# Designing a minibinder against the PC4 C-terminal domain-containing protein

The target is the transcriptional coactivator p15 (PC4) C-terminal domain-containing protein from Elusimicrobiaceae.

Target sequence: MSESSFTLLREIGILPLEENEEVLFSIDAYRGFRYVSIRRYLQTDGFSGATRDGITLTPEIARVLIPMIAALPDRESDVKLGDIGKFAKRPGICVVVGLAGFRGKVGLTFYQTQEGSRSRKGIWLPFSKIKEIKKLFQDTLTILEEQPEIEF

Starting binder sequence: MSISADELWNYLMDQLREDMDRAFKFLKSRGGEAVANSPAVRKAFPEKFDQLMDYIDDLVDEYEKQ

Predicted starting complex, target first:
């Protein structure tokens, strides 16, 4: 049996954005260590695949963050802009999650800071799809809770 | 002729994963799997992979400046 240490443990689902763009929610694994991946995929004549727009979350961060996302209002008019959480991912690196505008639309934003400065690593999900987003995150949490850590 | 930043990022990420798999396969073939699975290495490894991903992002940023 082939043994790539990088495995797609579970594809949770897809959030369609445009005809040729989607965000994949997945649980990936490397040598039994699991992480949540939220990543934009693009399909054009010259390129099809994962893009740099995305974020990874540790299971520990996901377990805290997902209930907070579930508690967000469903209606954009009820949304309060701003950060909802800041989570240490590793020394000097944090993931910041919040509600922010982009091109006149509100969305759920994830971005990474490096030594306190915002990096380019991140993704923005449109609030118009908040119900689908909540479902995808809840499905992610369900899988994290059902699947034990892989031991070698 | 030039490739997009997304295409370059995607290519470099694939290469990183392949290199890491080759390195682990080599270590495993030389009897080093127990060391690779030790608590210290397991704890440190996700952090190092994430650091290398950040380095790839930096390289792609430099490519875009051209």
């Amino acid at each position: 049996m082939s043994e790539s240490s990088f495995t797609l443990l579970r594809e949770i689902g897809i959030l369609p954005l445009e005809e040729n763009e989607e965000v994949l929610f997945s649980i990936d694994a490397y040598r039994g260590f699991r992480y949540v991946s939220i990543r934009r995929y693009l399909q054009t004549d010259g390129f099809s695949g994962a893009t740099r727009d995305g974020i990874t979350l540790t299971p520990e961060i996901a377990r805290v963050l997902i209930p907070m996302i579930a508690a967000l209002p469903d209606r954009e008019s009820d949304v309060k802009l701003g950060d909802i959480g800041k989570f240490a991912k590793r020394p000097g690196i944090c993931v910041v999650v919040g509600l922010a505008g982009f091109r006149g639309k509100v969305g759920l934003t994830f971005y990474q800071t490096q030594e306190g400065s915002r990096s380019r690593k991140g993704i923005w999900l449109p609030f118009s799809k908040i119900k689908e987003i909540k479902k995808l995150f809840q499905d992610t949490l369900t899988i994290l809770e059902e699947q034990p850590e892989i031991e070698f | 002729m030039s490739i997009s930043a997304d295409e370059l990022w995607n290519y470099l990420m694939d290469q990183l994963r392949e290199d890491m798999d080759r390195a682990f396969k080599f270590l495993k073939s030389r009897g080093g799997e127990a060391v690779a699975n030790s608590p210290a290495v397991r704890k440190a490894f996700p952090e190092k992979f994430d650091q290398l991903m950040d380095y790839i992002d930096d390289l792609v940023d430099e490519y875009e400046k051209q």

Every structure here, and every gain, loss or tie in binding, is a computational estimate rather than a measurement.

## Candidate 1: R17->I/R42->L

If R17->I/R42->L is made, binding is expected to be about the same as for the starting design, which serves as the template. In the binder's first helix, isoleucine at 17 rests against target F6 just as arginine does. In the third helix, L42 gives up a salt bridge to target E151 and only grazes target R31, while binder A36 and N37 lose their hydrogen bonds to R31. These polar links appear dispensable, or else are offset by small gains elsewhere, such as binder A5 meeting target R52. The template is unchanged.

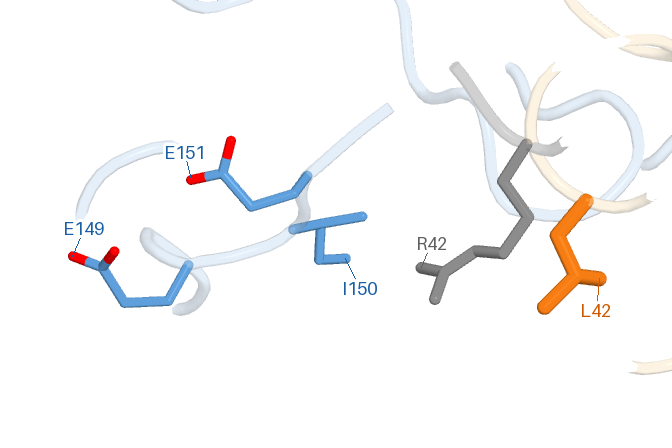
R42->L near target E149, I150 and E151, with the old side chain in gray, the new one in orange and target residues in blue. Here and below, any dashes link polar atoms that lie close in one sampled model; the discussion ignores those that don't recur across predictions.

## Candidate 2: M20->F

The predicted effect of M20->F on binding is neutral. Methionine at this first-helix position lies against target F6, and phenylalanine keeps that contact while also reaching target Y30. The aromatic patch accommodates the ring, but the added contact brings no clear benefit, so M20 stays.

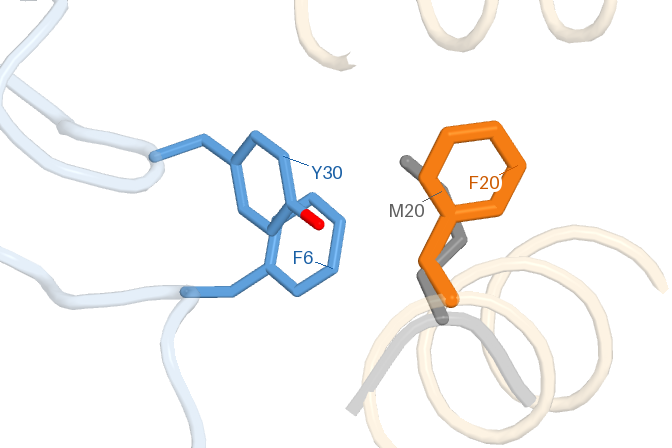
M20->F with target F6 and Y30.

## Candidate 3: D21->N

The D21->N variant is predicted to bind on par with the template. Binder D21 hydrogen-bonds to target S4 and the backbone of S5, and also touches F6. The uncharged asparagine keeps only the F6 contact, which suggests that these hydrogen bonds near the target's N-terminus contribute little. The change is not kept.

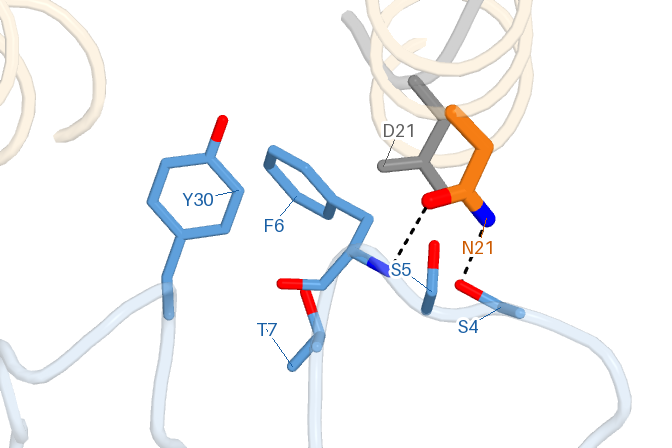
D21->N beside target S4, S5 and F6.

## Candidate 4: E7->L/D57->R

With E7->L/D57->R, binding is expected to be severely compromised, and the binder can no longer be placed reliably on the target. In the template, binder E7 leans on target F47, while D57 in the third helix forms salt bridges with target R52 and K121. An arginine between those positive side chains is a plausible source of repulsion, although the leucine may share the blame. Both changes are discarded.

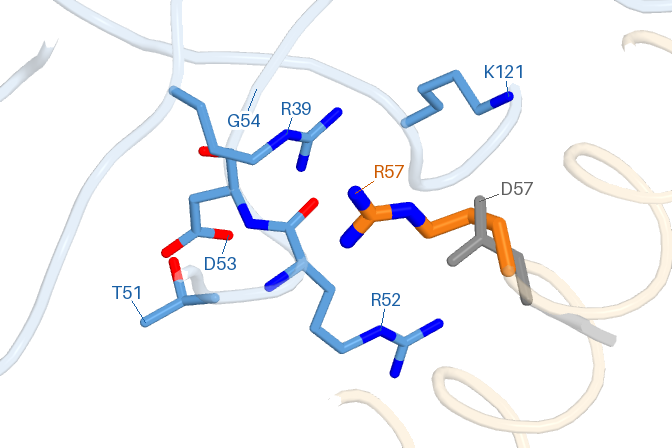
D57->R, overlaid on the template's pose, near target R52 and K121.

## Candidate 5: A36->L/V60->M

The computed effect of A36->L/V60->M is strongly detrimental, and no dependable binding arrangement emerges. Binder A36, in the second helix, hydrogen-bonds through its backbone to target R31, and V60, in the third, sits against target R52. Both replacements are larger and might crowd the interface or disturb the binder's own helices, but the old contacts do not reveal which is responsible. The template stands.

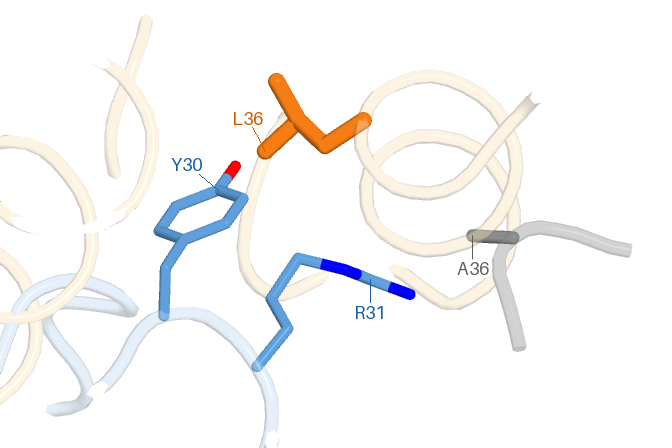
A36->L, superposed on the template's pose, beside target Y30 and R31.

## Candidate 6: E47->N/D54->P

The E47->N/D54->P variant is predicted to bind far more weakly than the template, and its position on the target is uncertain. Binder E47 only brushes target R90 and P91, whereas D54 forms salt bridges with target R90 and K121 and a hydrogen bond with Q112. Proline can supply none of these and, lacking a backbone amide hydrogen, tends to break a helix. It is the likelier cause, though it is not tested alone. Neither change is kept.

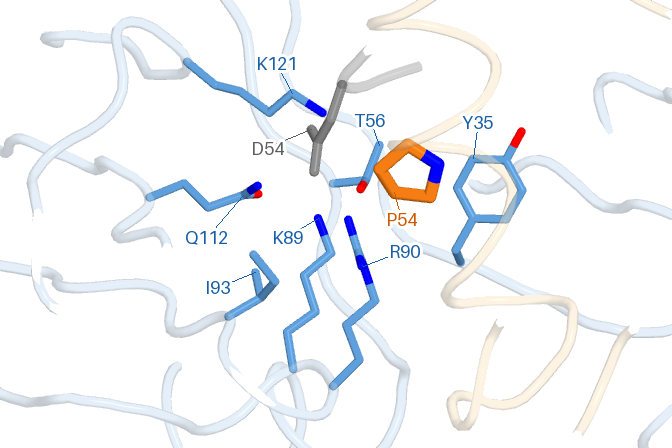
D54->P, laid onto the template's pose, near target R90, Q112 and K121.

## Candidate 7: M53->E/D61->N

If M53->E/D61->N is made, binding is expected to be greatly improved. In the third helix, M53 makes only slight contact with target R39 and K121. Glutamate forms salt bridges with both and with target R31, so a negative charge now complements a positive cluster. Two turns along, N61 trades aspartate's salt bridge with target R52 for a hydrogen bond and also lies against target R120.

The new salt bridges are an attractive explanation, but this comparison cannot divide the credit between the two changes. The candidate becomes the template.

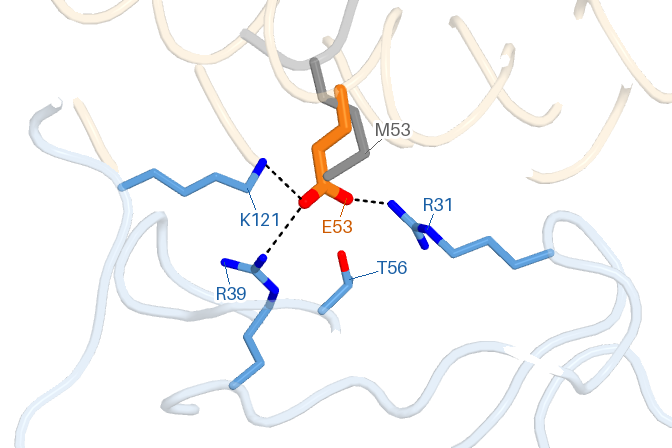
M53->E among target R31, R39 and K121.

## Candidate 8: E33->Q/D50->E

The predicted effect of E33->Q/D50->E on binding is sharply detrimental. Binder E33 scarcely reaches target F152, and glutamine there has no lasting contact. In the current template, binder D50 forms salt bridges with target R31, K89 and R90, hydrogen-bonds to T56 and touches Y35. Glutamate retains only the R90 salt bridge, and the binder shifts on the target.

Conserving charge need not conserve fit: an extra methylene may put the carboxylate out of register with its partners, though a role for Q33 cannot be excluded. The pair is discarded.

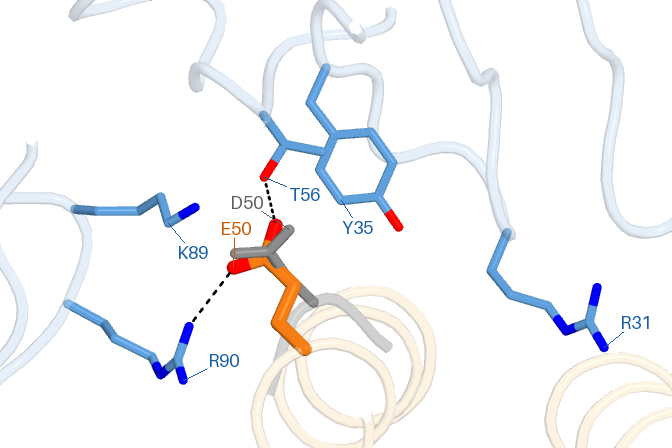
D50->E with target R31, Y35, T56, K89 and R90.

## Candidate 9: E53->R/D58->A

The E53->R/D58->A variant is predicted to show much weaker binding than the template. Arginine at 53 finds a salt bridge with target D28 but loses those to target R31, R39 and K121, and it brings positive charge into a positive region. Binder D58 has only a marginal contact with target Q114, which alanine loses. The charge reversal is therefore the more plausible cause, and the template keeps both acidic residues.

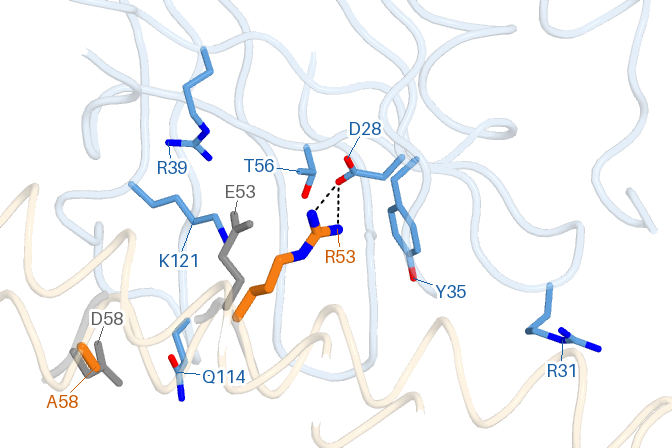
E53->R/D58->A with target D28, R31, R39, Q114 and K121.

## Candidate 10: D50->F

If D50->F is made, binding is expected to improve. Phenylalanine abandons the aspartate's salt bridges and hydrogen bond, and instead nestles against target F33, Y35 and R90. An aromatic ring suits both the neighboring rings and the broad, flat end of an arginine, and it avoids the cost of stripping water from a carboxylate.

These advantages apparently outweigh further losses, including the salt bridges from binder E53 to target R39 and from binder E64 to target R120. Because the change is made alone, the gain belongs to it. F50 joins E53 and N61 in the new template.

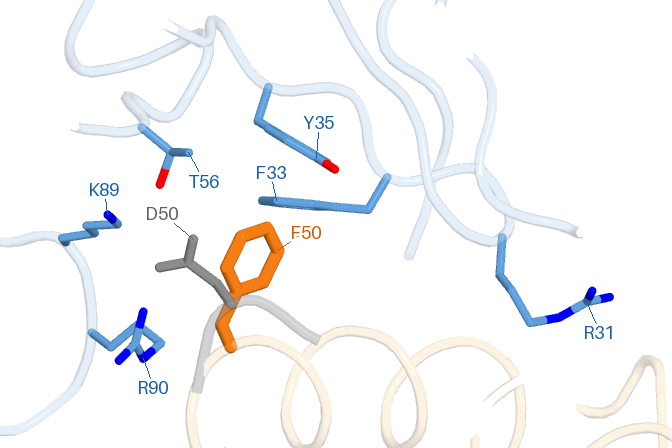
D50->F beside target F33, Y35 and R90.

## Candidate 11: E64->R

The computed effect of E64->R on binding is neutral. Near the binder's C-terminus, a salt bridge with target R52 gives way to two positive charges lying close together. That this is tolerated suggests an exposed edge, where water screens the charges and long side chains can move aside. E64 remains.

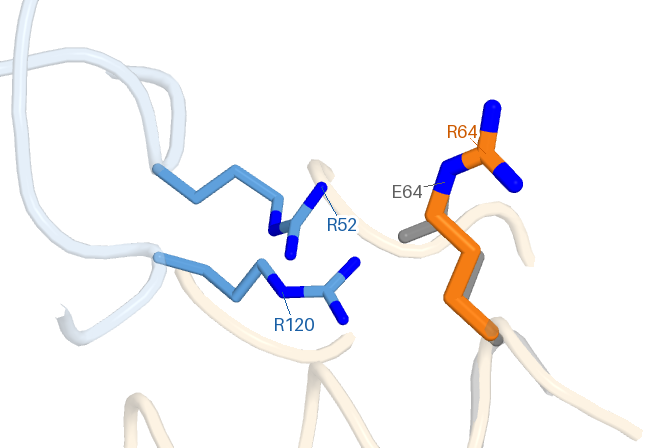
E64->R near target R52 and R120.

## Candidate 12: M20->I/V41->T

The M20->I/V41->T variant is predicted to bind about as well as the template. Binder M20 now touches target F6 and Y30, whereas isoleucine reaches only F6. Neither valine nor threonine at 41 has a persistent target contact. Elsewhere, binder F50 loses touch with target F33 and binder A36 gains a backbone hydrogen bond to target R31. Taken with candidate 2, this suggests that position 20 accepts hydrophobic side chains of various shapes. The template is retained.

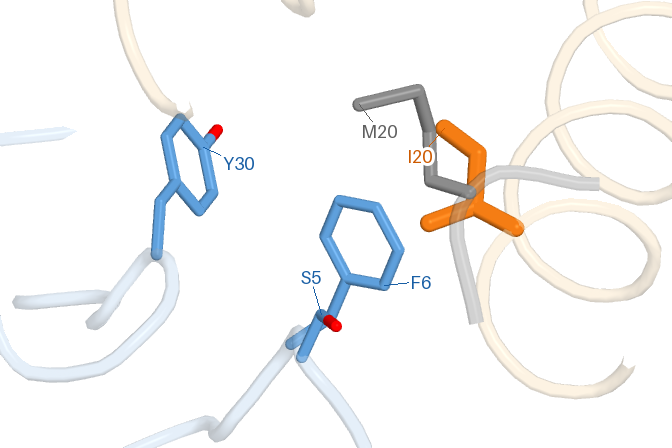
M20->I with target S5, F6 and Y30.

## Candidate 13: P39->E/Q51->E

Making P39->E/Q51->E is expected to leave binding essentially untouched. Binder position 39 stays clear of the target with either residue, and position 51 only skims target R90 as glutamine or glutamate. Extra negative charge seems to offer little unless it is placed to engage a partner. Neither change is carried forward.

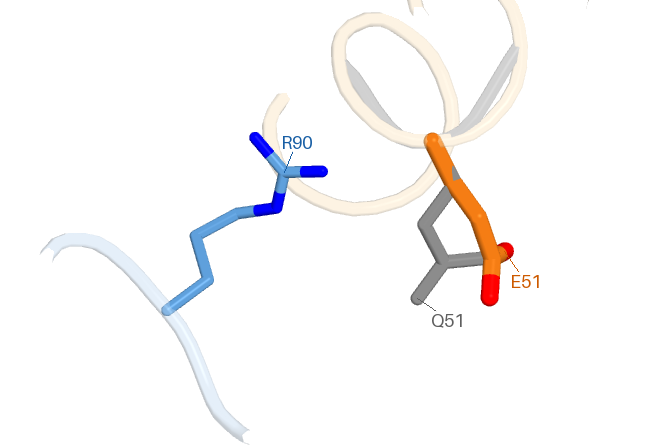
Q51->E near target R90.

## Candidate 14: N61->D

The predicted effect of N61->D, which restores the starting residue, is detrimental. Asparagine lies against target R120. Aspartate forms salt bridges with target R52 and R120, and binder D57, V60 and E64 also gain contacts, while binder A5 loses its contact with R52.

The contacts do not explain the decline. One possibility is that another carboxylate among binder D57, D58 and E64 costs more in repulsion and lost hydration than its salt bridges repay. N61 is kept, and the result hints that it contributes to the gain in candidate 7.

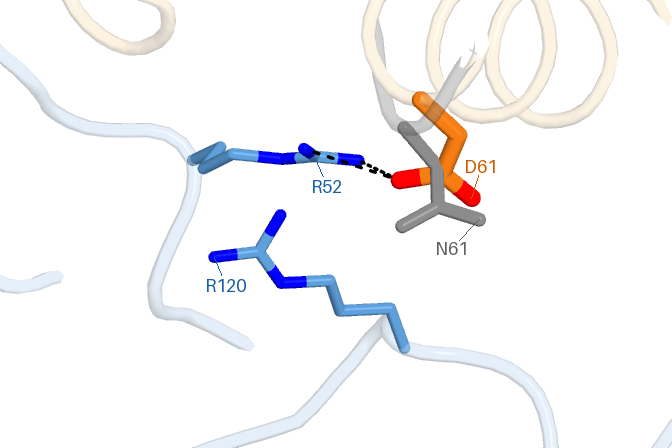
N61->D with target R52 and R120.

## Candidate 15: K43->L

The K43->L variant is predicted to show binding on par with the template. Binder K43, early in the third helix, just reaches the target's terminal F152, and leucine makes no sustained contact. A hydrophobic side chain apparently has nothing to bury itself against here, so K43 stays.

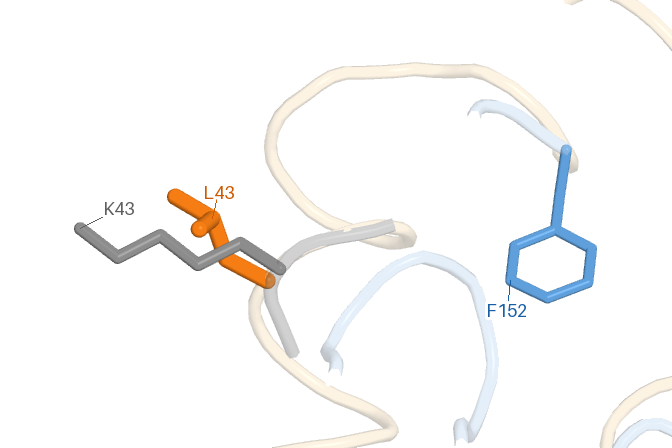
K43->L near target F152.

## Candidate 16: W9->D/D21->S

If W9->D/D21->S is made, binding is expected to be badly compromised, and the model finds no trustworthy placement for the binder. Binder W9 spreads its large ring across target R39, A50, T51 and R52, a surface that a small, charged aspartate cannot cover. Serine at 21 may forfeit the hydrogen bonds to target S4 and S5, but candidate 3 loses those without predicted harm. Removing the tryptophan is thus the likelier cause, though it is not isolated. Both changes are discarded.

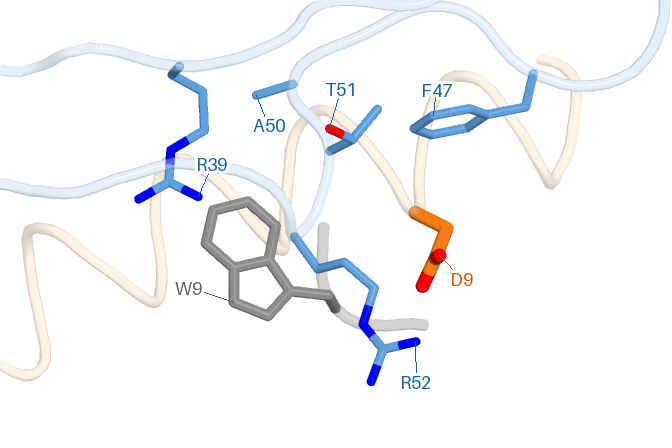
W9->D, overlaid on the template's pose, with target R39, A50, T51 and R52.

## The final design

The best design overall is candidate 10, which carries D50->F/M53->E/D61->N relative to the start. It is predicted to bind far better than the starting design, and its interface is modelled with confidence.

Final binder sequence: MSISADELWNYLMDQLREDMDRAFKFLKSRGGEAVANSPAVRKAFPEKFFQLEDYIDDLVNEYEKQ

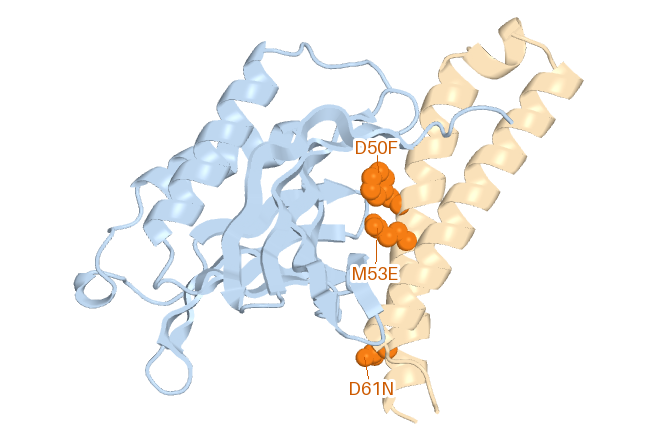
The final complex, with the target in pale blue, the binder in pale orange and the side chains that differ from the start as orange spheres.

## What this target wants from a binder

The predictions favor an interface built on the binder's first and third helices, combining aromatic contacts with carefully placed acids. Binder W9 covers target R39 and A50 through R52, supported by binder D6, which pairs with target R40, and by E7 and N10 against target F47. Binder M20, F45, P46 and F49 meet the aromatic surface of target F6, Y30 and F33, with methionine, phenylalanine and isoleucine all tolerated at 20. At position 50, phenylalanine is favored over aspartate against target F33, Y35 and R90.

Acidic side chains appear to suit binder positions 53, 54 and 57, all of which pair with target K121, while D54 also engages R90 and Q112. At 61, beside target R120, neutral asparagine is favored over aspartate. The changes tried at binder positions 17, 39, 41, 42, 43, 51 and 64 make little predicted difference.

The predictions argue against arginine at 53 or 57, proline at 54, glutamate at 50, a small acid in place of W9, and enlarging 36 and 60 together, although each of these warnings comes from a paired change. They also caution against adding salt bridges for their own sake: at both 50 and 61, the favored side chain is the uncharged one.